# Designing an antibody Fv against an XRE family transcriptional regulator

A surface crowded with glutamate, lysine and arginine is a difficult one to grip. Its side chains are flexible and well hydrated, and a charge that complements one of them may repel its neighbor. That is the problem at this largely helical site on an XRE family transcriptional regulator from the Terrabacteria group. All structures and outcomes here are model predictions, not experimental results.

Target sequence: MAGKPQAEKAVERFPELGCFAVAVRRIVYEKGMTLDNAIKKSGISKSAWFAGMAGSGGKPSRLPSLASFFAIADGLGITPEELIAAMRKEAEVREKSNGERAENDE

Starting Fv: VH: QVQLVQSGAEVKKPGASVKVSCKASGYYIGTSTLHWVRQAPGQGLEWMGRIRPSDGDTKYAPRLQDRVTMTRDTSTSTVYMELSSLRSEDTAVYYCARSVNPTRGFRYWGQGTTVTVSS VL: DVVMTQSPLSLPVTLGQPASISCKSSQSLVDKKGKNYLNWFQQRPGQSPRRLIYEGSKRSSGVPDRFSGSGSGTDFTLKISRVEAEDVGVYYCMQTFKRTLTFGQGTRLEIK

A model of the two together, with the target as the first chain:
Amino acid sequence: MAGKPQAEKAVERFPELGCFAVAVRRIVYEKGMTLDNAIKKSGISKSAWFAGMAGSGGKPSRLPSLASFFAIADGLGITPEELIAAMRKEAEVREKSNGERAENDE
Amino acid sequence: QVQLVQSGAEVKKPGASVKVSCKASGYYIGTSTLHWVRQAPGQGLEWMGRIRPSDGDTKYAPRLQDRVTMTRDTSTSTVYMELSSLRSEDTAVYYCARSVNPTRGFRYWGQGTTVTVSS
Amino acid sequence: DVVMTQSPLSLPVTLGQPASISCKSSQSLVDKKGKNYLNWFQQRPGQSPRRLIYEGSKRSSGVPDRFSGSGSGTDFTLKISRVEAEDVGVYYCMQTFKRTLTFGQGTRLEIK
């Protein structure tokens, strides 16, 4: 059964994968889009759109398929490369926040 | 495959400096913090410090902070640890290790770099 | 600095028997969400350390299920249910709760 354990393993290797949902939400917010319009433009179902975004706090229960990833980028009006860059930026922010949280507990 | 490949063994005289490299491959280096840990012969592990490659931020162990400098070169996905004013007590194996989250420790380790300080 | 104290420092064990290693910290390592910032490493002779346990009790990928971690706050235990010859090495606990990371002294496990 593929799912949450495989997604968790992948995110440990590639932390930016755990930032997919937050990157998408940030782009929607920054572009002033509605989520419904982004989904409509993507041409995939709501179910497919949210498949890679399940699990809060950056712990997805599943990862998007490659096809869904491309469709989501299109729905956001960006290239797949730009979506990857946004995910990496979110991962850098998360790493700083994780480090500051530990240091601040002193 | 995530890999951390370190530079080769070094032999140094007391008072010199050593700079050990750790090249990261198989992931985007900005997603994690790299730590340096050393181990003198027959002794335990000693944390030396860490560097966050995305912005170059560093934190050093208080015992070493006057002598250690950590830097990075993101274009080559490499971090460096430099230890100055070497003493015989600095003879050790030096490891780099990757941390992606403080609660998860160090999943990936370099192969180690032996530094020998002798007159 | 958080002081990490392991016991015993030397642990001779008969093959097939259980082993238990204690790690105590001078300060609590648990956060408000109940996460423990405590890790266990195994170092086989001549090798780099290997992560066994993170968050006090979670087994790293590829680590046999005969290894388990337990405890919270200041008291942590690593258990090996049935020691095998390949388990020979030194075991370290490490805390990541504070900015300055610290290791325990290490526990050398040997087959007697």

Binder residues carry H: or L: for the heavy or light chain, and target residues have no prefix. Numbering is sequential along each chain, not an antibody scheme. Each candidate is made from, and compared with, the best design so far, called the template.

1. The swap L:S61N, in CDR-L2, leaves predicted affinity about the same. Serine and asparagine both only graze Lys9. A like-charge approach between L:Lys58 and Lys59 disappears without evident benefit, and the starting design remains the template.

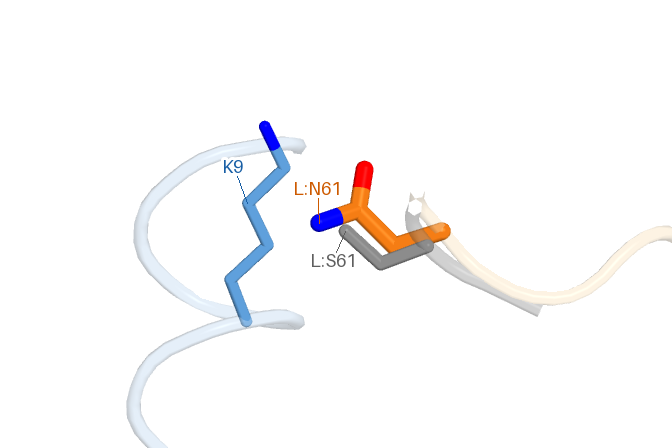
L:S61N beside Lys9, with the old side chain in gray, the new one in orange and the target in blue. Each close-up shows one of several predicted models, with close polar atoms joined by dashes; only those that persist from model to model count as bonds in the text.

2. Pairing H:S54K in CDR-H2 with H:R107K in CDR-H3 is expected to reduce affinity greatly. In the template, H:Ser54 rests against Glu92 and H:Arg107 just reaches Glu12. The candidate cannot be placed reliably, so its contacts are unknown. A long lysine may not fit where serine sits, but neither swap is tested alone, and both are dropped.

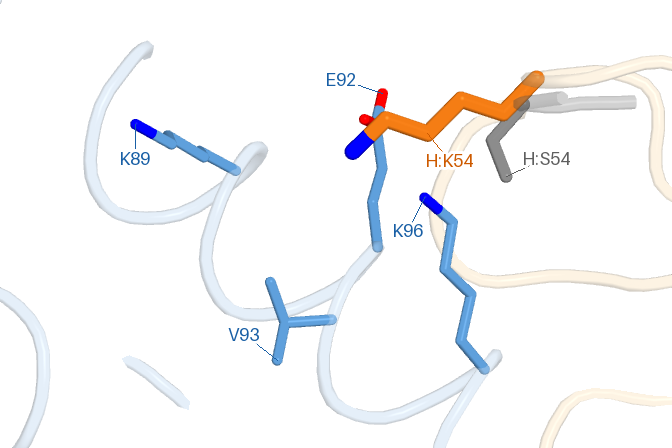
H:S54K laid onto the template's pose, with Lys89, Glu92, Val93 and Lys96.

3. With H:T31V in CDR-H1, the prediction is essentially unchanged. Threonine lies against Pro15, Glu16 and Ala91, while valine keeps only Pro15 and Ala91. Elsewhere, H:Asp55 stops packing against Lys96. Valine has nearly threonine's shape, which suggests that the hydroxyl is dispensable. The template stays.

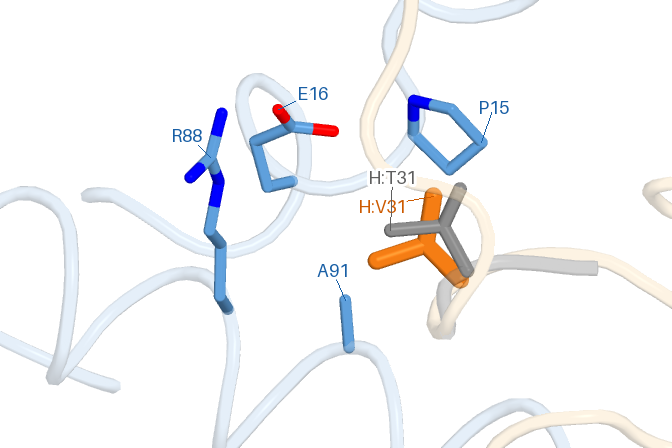
H:T31V among Pro15, Glu16, Arg88 and Ala91.

4. The candidate carrying H:V100N in CDR-H3 is predicted to bind more tightly. Valine offers only packing against Pro15. Asparagine preserves that and adds a hydrogen bond to the Glu12 backbone, which H:Arg98 now bonds as well, while L:Ser61 settles against Lys9. The likely advantage is a compact amide that can engage the main chain, a steadier partner than a mobile charged side chain. This becomes the template.

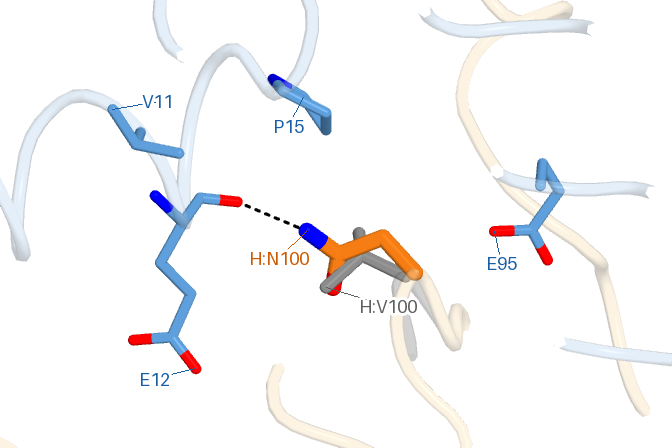
H:V100N with Val11, Glu12, Pro15 and Glu95.

5. In CDR-H2, H:R52W is computed to be strongly unfavorable. Arginine lies along Glu95 and Lys96, whereas the tryptophan candidate has no dependable binding geometry. A rigid, neutral ring may be a poor substitute for a flexible cation on this acidic helix. Arginine is retained.

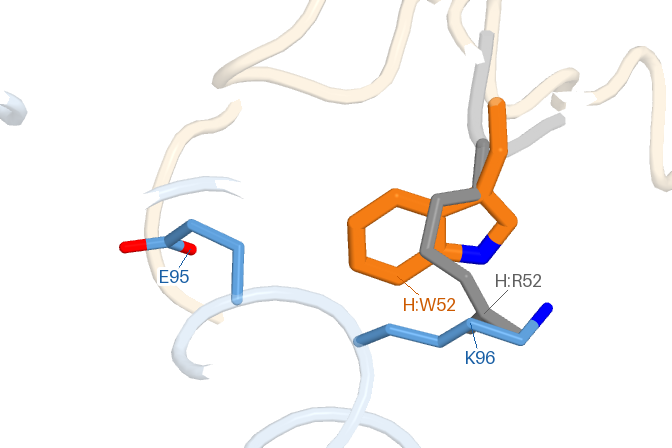
H:R52W next to Glu95 and Lys96.

6. H:G26L, in CDR-H1, comes out level in the prediction. Leucine, like glycine, only brushes Phe14, so its extra nonpolar surface apparently goes unused. H:Val2 gains contact with Arg13 while H:Thr33 loses its backbone hydrogen bond to Glu95. The swap is not kept.

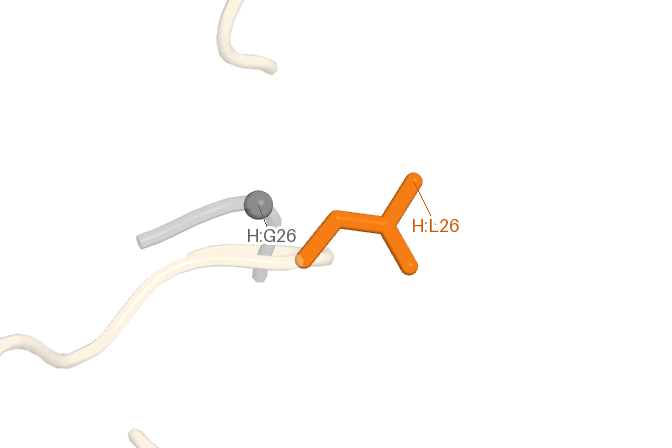
H:G26L, with no target residue near enough to be drawn.

7. The swap H:T31F is expected to hurt binding severely. Threonine fits against Pro15, Glu16 and Ala91, but with phenylalanine no trustworthy complex emerges. Since valine is tolerated here, size or shape is a likelier obstacle than the missing hydroxyl. The template keeps threonine.

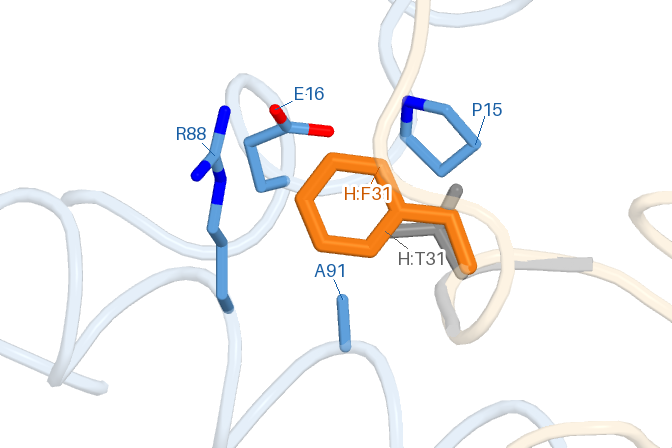
H:T31F laid onto the template's pose, with Pro15, Glu16, Arg88 and Ala91.

8. Together, H:S99D and H:N101Y in CDR-H3 are expected to enhance affinity. H:Asp99, like the serine before it, scarcely reaches Glu95. Where H:Asn101 only skims Glu95 and Asn98, tyrosine leans on Arg94 and Asn98, hydrogen-bonds to the Gly57 backbone and uses its own backbone to bond Glu95. The pose shifts: H:Arg104 gains a salt bridge to Glu95, H:Asn100 loses its bond to Glu12, and H:Pro102 leaves Asn98. Tyrosine's broad ring and polar tip seem suited to this surface, but the credit belongs to the pair, and both enter the template.

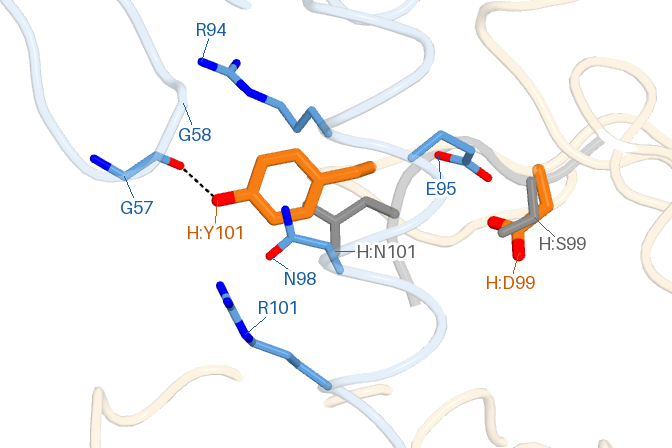
H:N101Y and H:S99D with Gly57, Gly58, Arg94, Glu95, Asn98 and Arg101.

9. Computed binding hardly changes with H:T33V in CDR-H1. Threonine hydrogen-bonds to Glu95 through both side chain and backbone, while valine makes only marginal contact. The contacts do not explain why this loss costs so little. The template is unchanged.

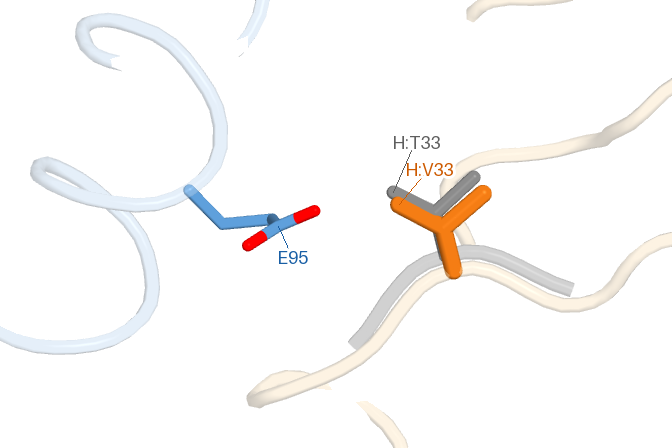
H:T33V beside Glu95.

10. Combining H:Y101N with H:P102G gives a candidate predicted to bind more weakly. Asparagine replaces tyrosine's wide network with a hydrogen bond to Asn98, and glycine gives up proline's contact with Lys59. In the shifted pose, H:Asn100 trades packing against Pro15 for a bond to Glu12, and the H:Arg104 salt bridge to Glu95 is lost as L:Lys98 gains one to Glu106. Reduced packing and a floppier loop could both contribute. Neither swap is kept.

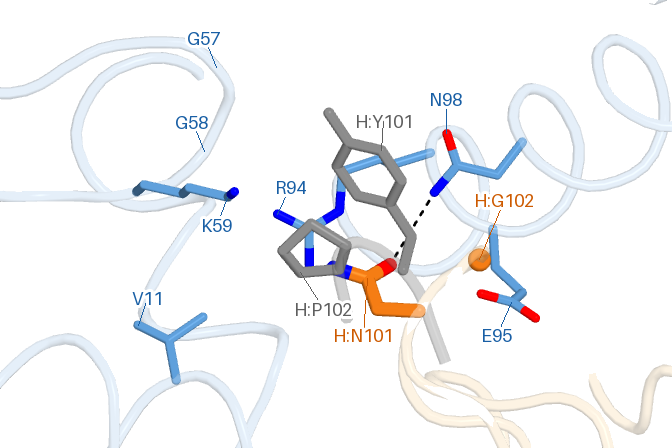
H:Y101N and H:P102G with Val11, Gly57, Lys59, Arg94, Glu95 and Asn98.

11. H:P102W comes out ahead in the prediction. Proline touches only Lys59, whereas tryptophan spreads across Glu8, Val11, Glu12, Lys59 and Pro60 and hydrogen-bonds to the Glu8 backbone. The indole plausibly helps by spanning a helix and a loop, covering nonpolar residues and the carbon stems of charged ones. H:Asn100 regains its bond to the Glu12 backbone, and H:Tyr101 switches from the backbone of Gly57 to that of Pro15. Although H:Asp99 now sits near the like-charged Glu95 and H:Tyr28 stops packing against Glu92, this candidate becomes the template.

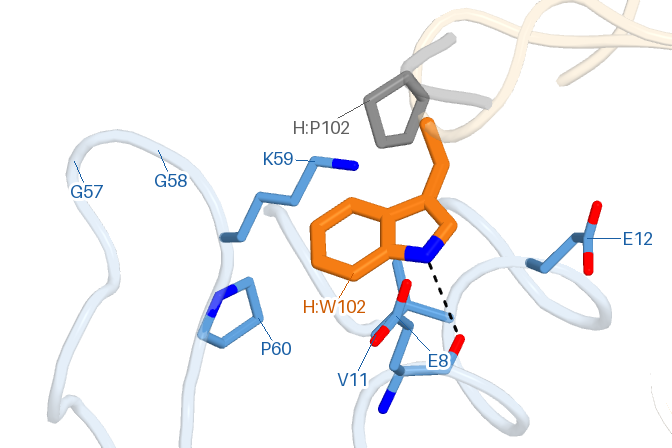
H:P102W with Glu8, Val11, Glu12 and the stretch from Gly57 to Pro60.

12. In CDR-L1, L:Y37E is computed to be neutral. Tyrosine's faint contact with Arg101 gives way to a glutamate near Glu100. Among other adjustments, H:Asp99 exchanges its closeness to Glu95 for a salt bridge with Arg101, so the electrostatic gains and losses may cancel. The template stands.

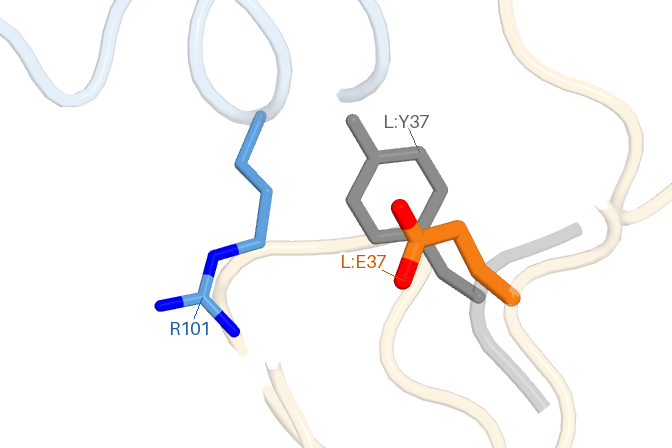
L:Y37E near Arg101.

13. The CDR-H1 swap H:Y28H is expected neither to help nor to hurt. Histidine keeps tyrosine's packing against Arg88 but lacks its hydrogen bond to Glu92, and H:Thr31 now meets Arg88 too. A ring against the arginine may be enough here. Tyrosine stays in the template.

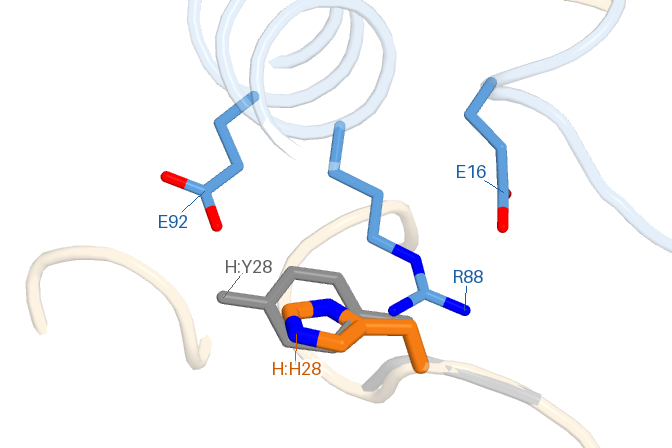
H:Y28H with Glu16, Arg88 and Glu92.

14. With H:W102K, the Fv is predicted to bind far more weakly. Of tryptophan's partners, lysine retains only Val11, and the H:Arg104 salt bridge to Glu95 also goes. A cation might look attractive near Glu8 and Glu12, but it pairs with neither. Its thin chain probably cannot cover the patch, and Lys59 may repel it. The swap is discarded.

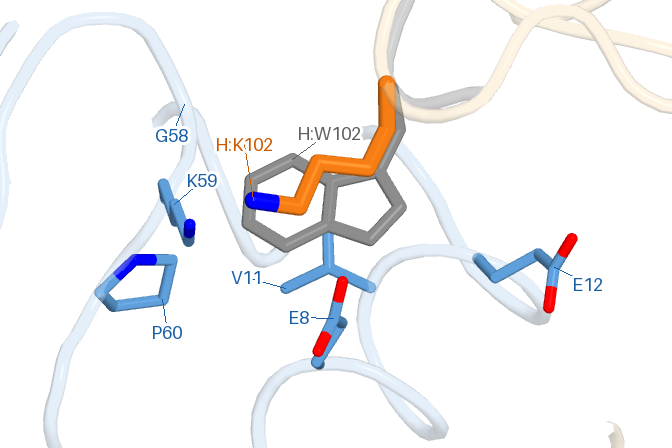
H:W102K with Glu8, Val11, Glu12, Gly58, Lys59 and Pro60.

15. L:E55N, in CDR-L2, makes no appreciable difference to predicted affinity. Glutamate is at the edge of contact with Lys59, and asparagine has no consistent partner. As in candidate 1, separating L:Lys58 from Lys59 brings no visible gain, so that repulsion is probably mild. The template is retained.

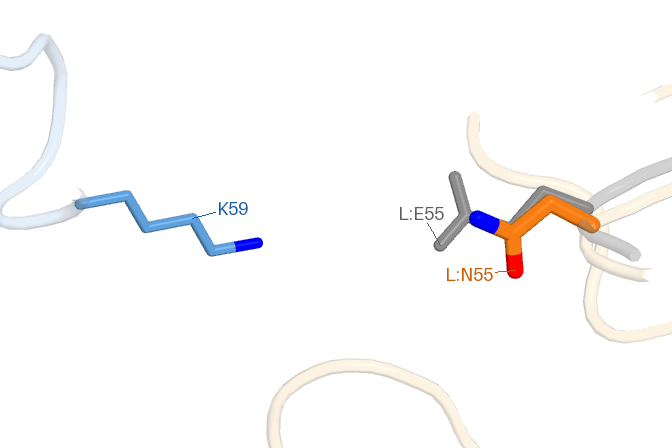
L:E55N near Lys59.

16. The CDR-H3 pair H:R98H and H:Y101Q comes out behind in the prediction. Histidine loses arginine's hydrogen bonds to the backbones of Glu12 and Arg13. Glutamine holds on to Arg94 and Glu95 but gives up Pro15 and Asn98, and H:Trp102 loses its bond to Glu8. New contacts from H:Val2 and H:Gly26 to Arg13 apparently do not compensate. Either histidine's shorter reach or the missing tyrosine ring could be responsible, and neither swap carries forward.

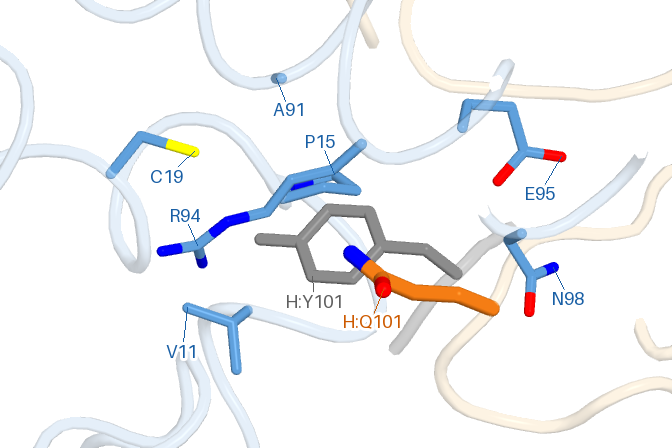
H:Y101Q with Val11, Pro15, Cys19, Ala91, Arg94, Glu95 and Asn98.

17. H:W102G is expected to reduce affinity. Glycine keeps none of the indole's contacts, and H:Asn100 and H:Tyr101 both lose hold of Pro15. Tryptophan may therefore also help position its neighbors, and it stays in the template. The predicted penalty is milder than for lysine, suggesting that a mismatched side chain costs more here than an empty space.

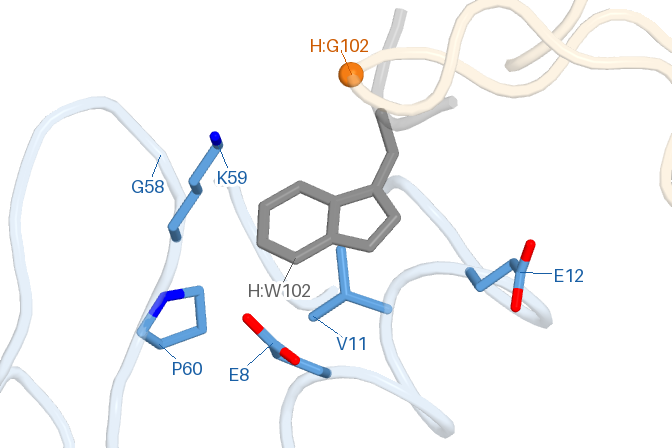
H:W102G with Glu8, Val11, Glu12, Gly58, Lys59 and Pro60.

18. Making H:Y101N and H:W102R together is computed to be highly unfavorable. Both aromatic networks vanish as the pose shifts: asparagine finds no lasting partner, and arginine lies against the target's Ala102. H:Thr103 leaves Glu12, and H:Arg104 loses Glu95 and Asn98. The result fits a need for rings in this loop, although the two effects cannot be separated. The template is kept.

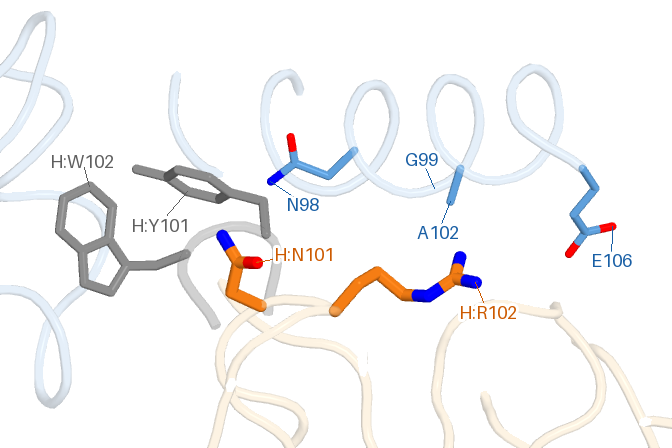
H:W102R and H:Y101N, with the old binder laid onto the new pose, near Asn98, Gly99, Ala102 and Glu106.

The best design is candidate 11, which carries H:S99D, H:V100N, H:N101Y and H:P102W. It is predicted to bind far more tightly than the starting Fv, and its interface is modelled with confidence.

Final Fv: VH: QVQLVQSGAEVKKPGASVKVSCKASGYYIGTSTLHWVRQAPGQGLEWMGRIRPSDGDTKYAPRLQDRVTMTRDTSTSTVYMELSSLRSEDTAVYYCARDNYWTRGFRYWGQGTTVTVSS VL: DVVMTQSPLSLPVTLGQPASISCKSSQSLVDKKGKNYLNWFQQRPGQSPRRLIYEGSKRSSGVPDRFSGSGSGTDFTLKISRVEAEDVGVYYCMQTFKRTLTFGQGTRLEIK

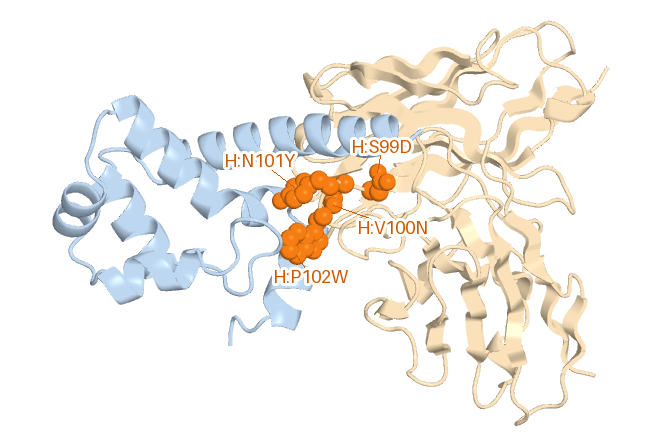
The whole final complex, with the target in pale blue, the binder in pale orange and the side chains that differ from the start as orange spheres.

For all this target's charge, the predictions favor aromatic packing and hydrogen bonds to its backbone, delivered by CDR-H3. The clearest preferences, each isolated by a single swap, are the large indole of H:Trp102 between the Glu8–Glu12 helix and the Lys59–Pro60 loop, and the small amide of H:Asn100 at Glu12 and Pro15. They also appear to favor H:Tyr101 against Pro15, Arg94 and Asn98, and the long donor H:Arg98, though these are changed only in pairs. H:Arg104 bridges to Glu95 in the best design, while the separate value of H:Asp99 is unknown.

Around that core, the predictions favor a small branched side chain at H:31 and arginine over tryptophan at H:52. They accept histidine at H:28 and valine at H:33, and are indifferent to the peripheral light-chain swaps tried. They disfavor bulky rings at H:31 and H:52, the lysine pair at H:54 and H:107, and removal of the CDR-H3 rings, especially when a positive charge takes the place of H:Trp102.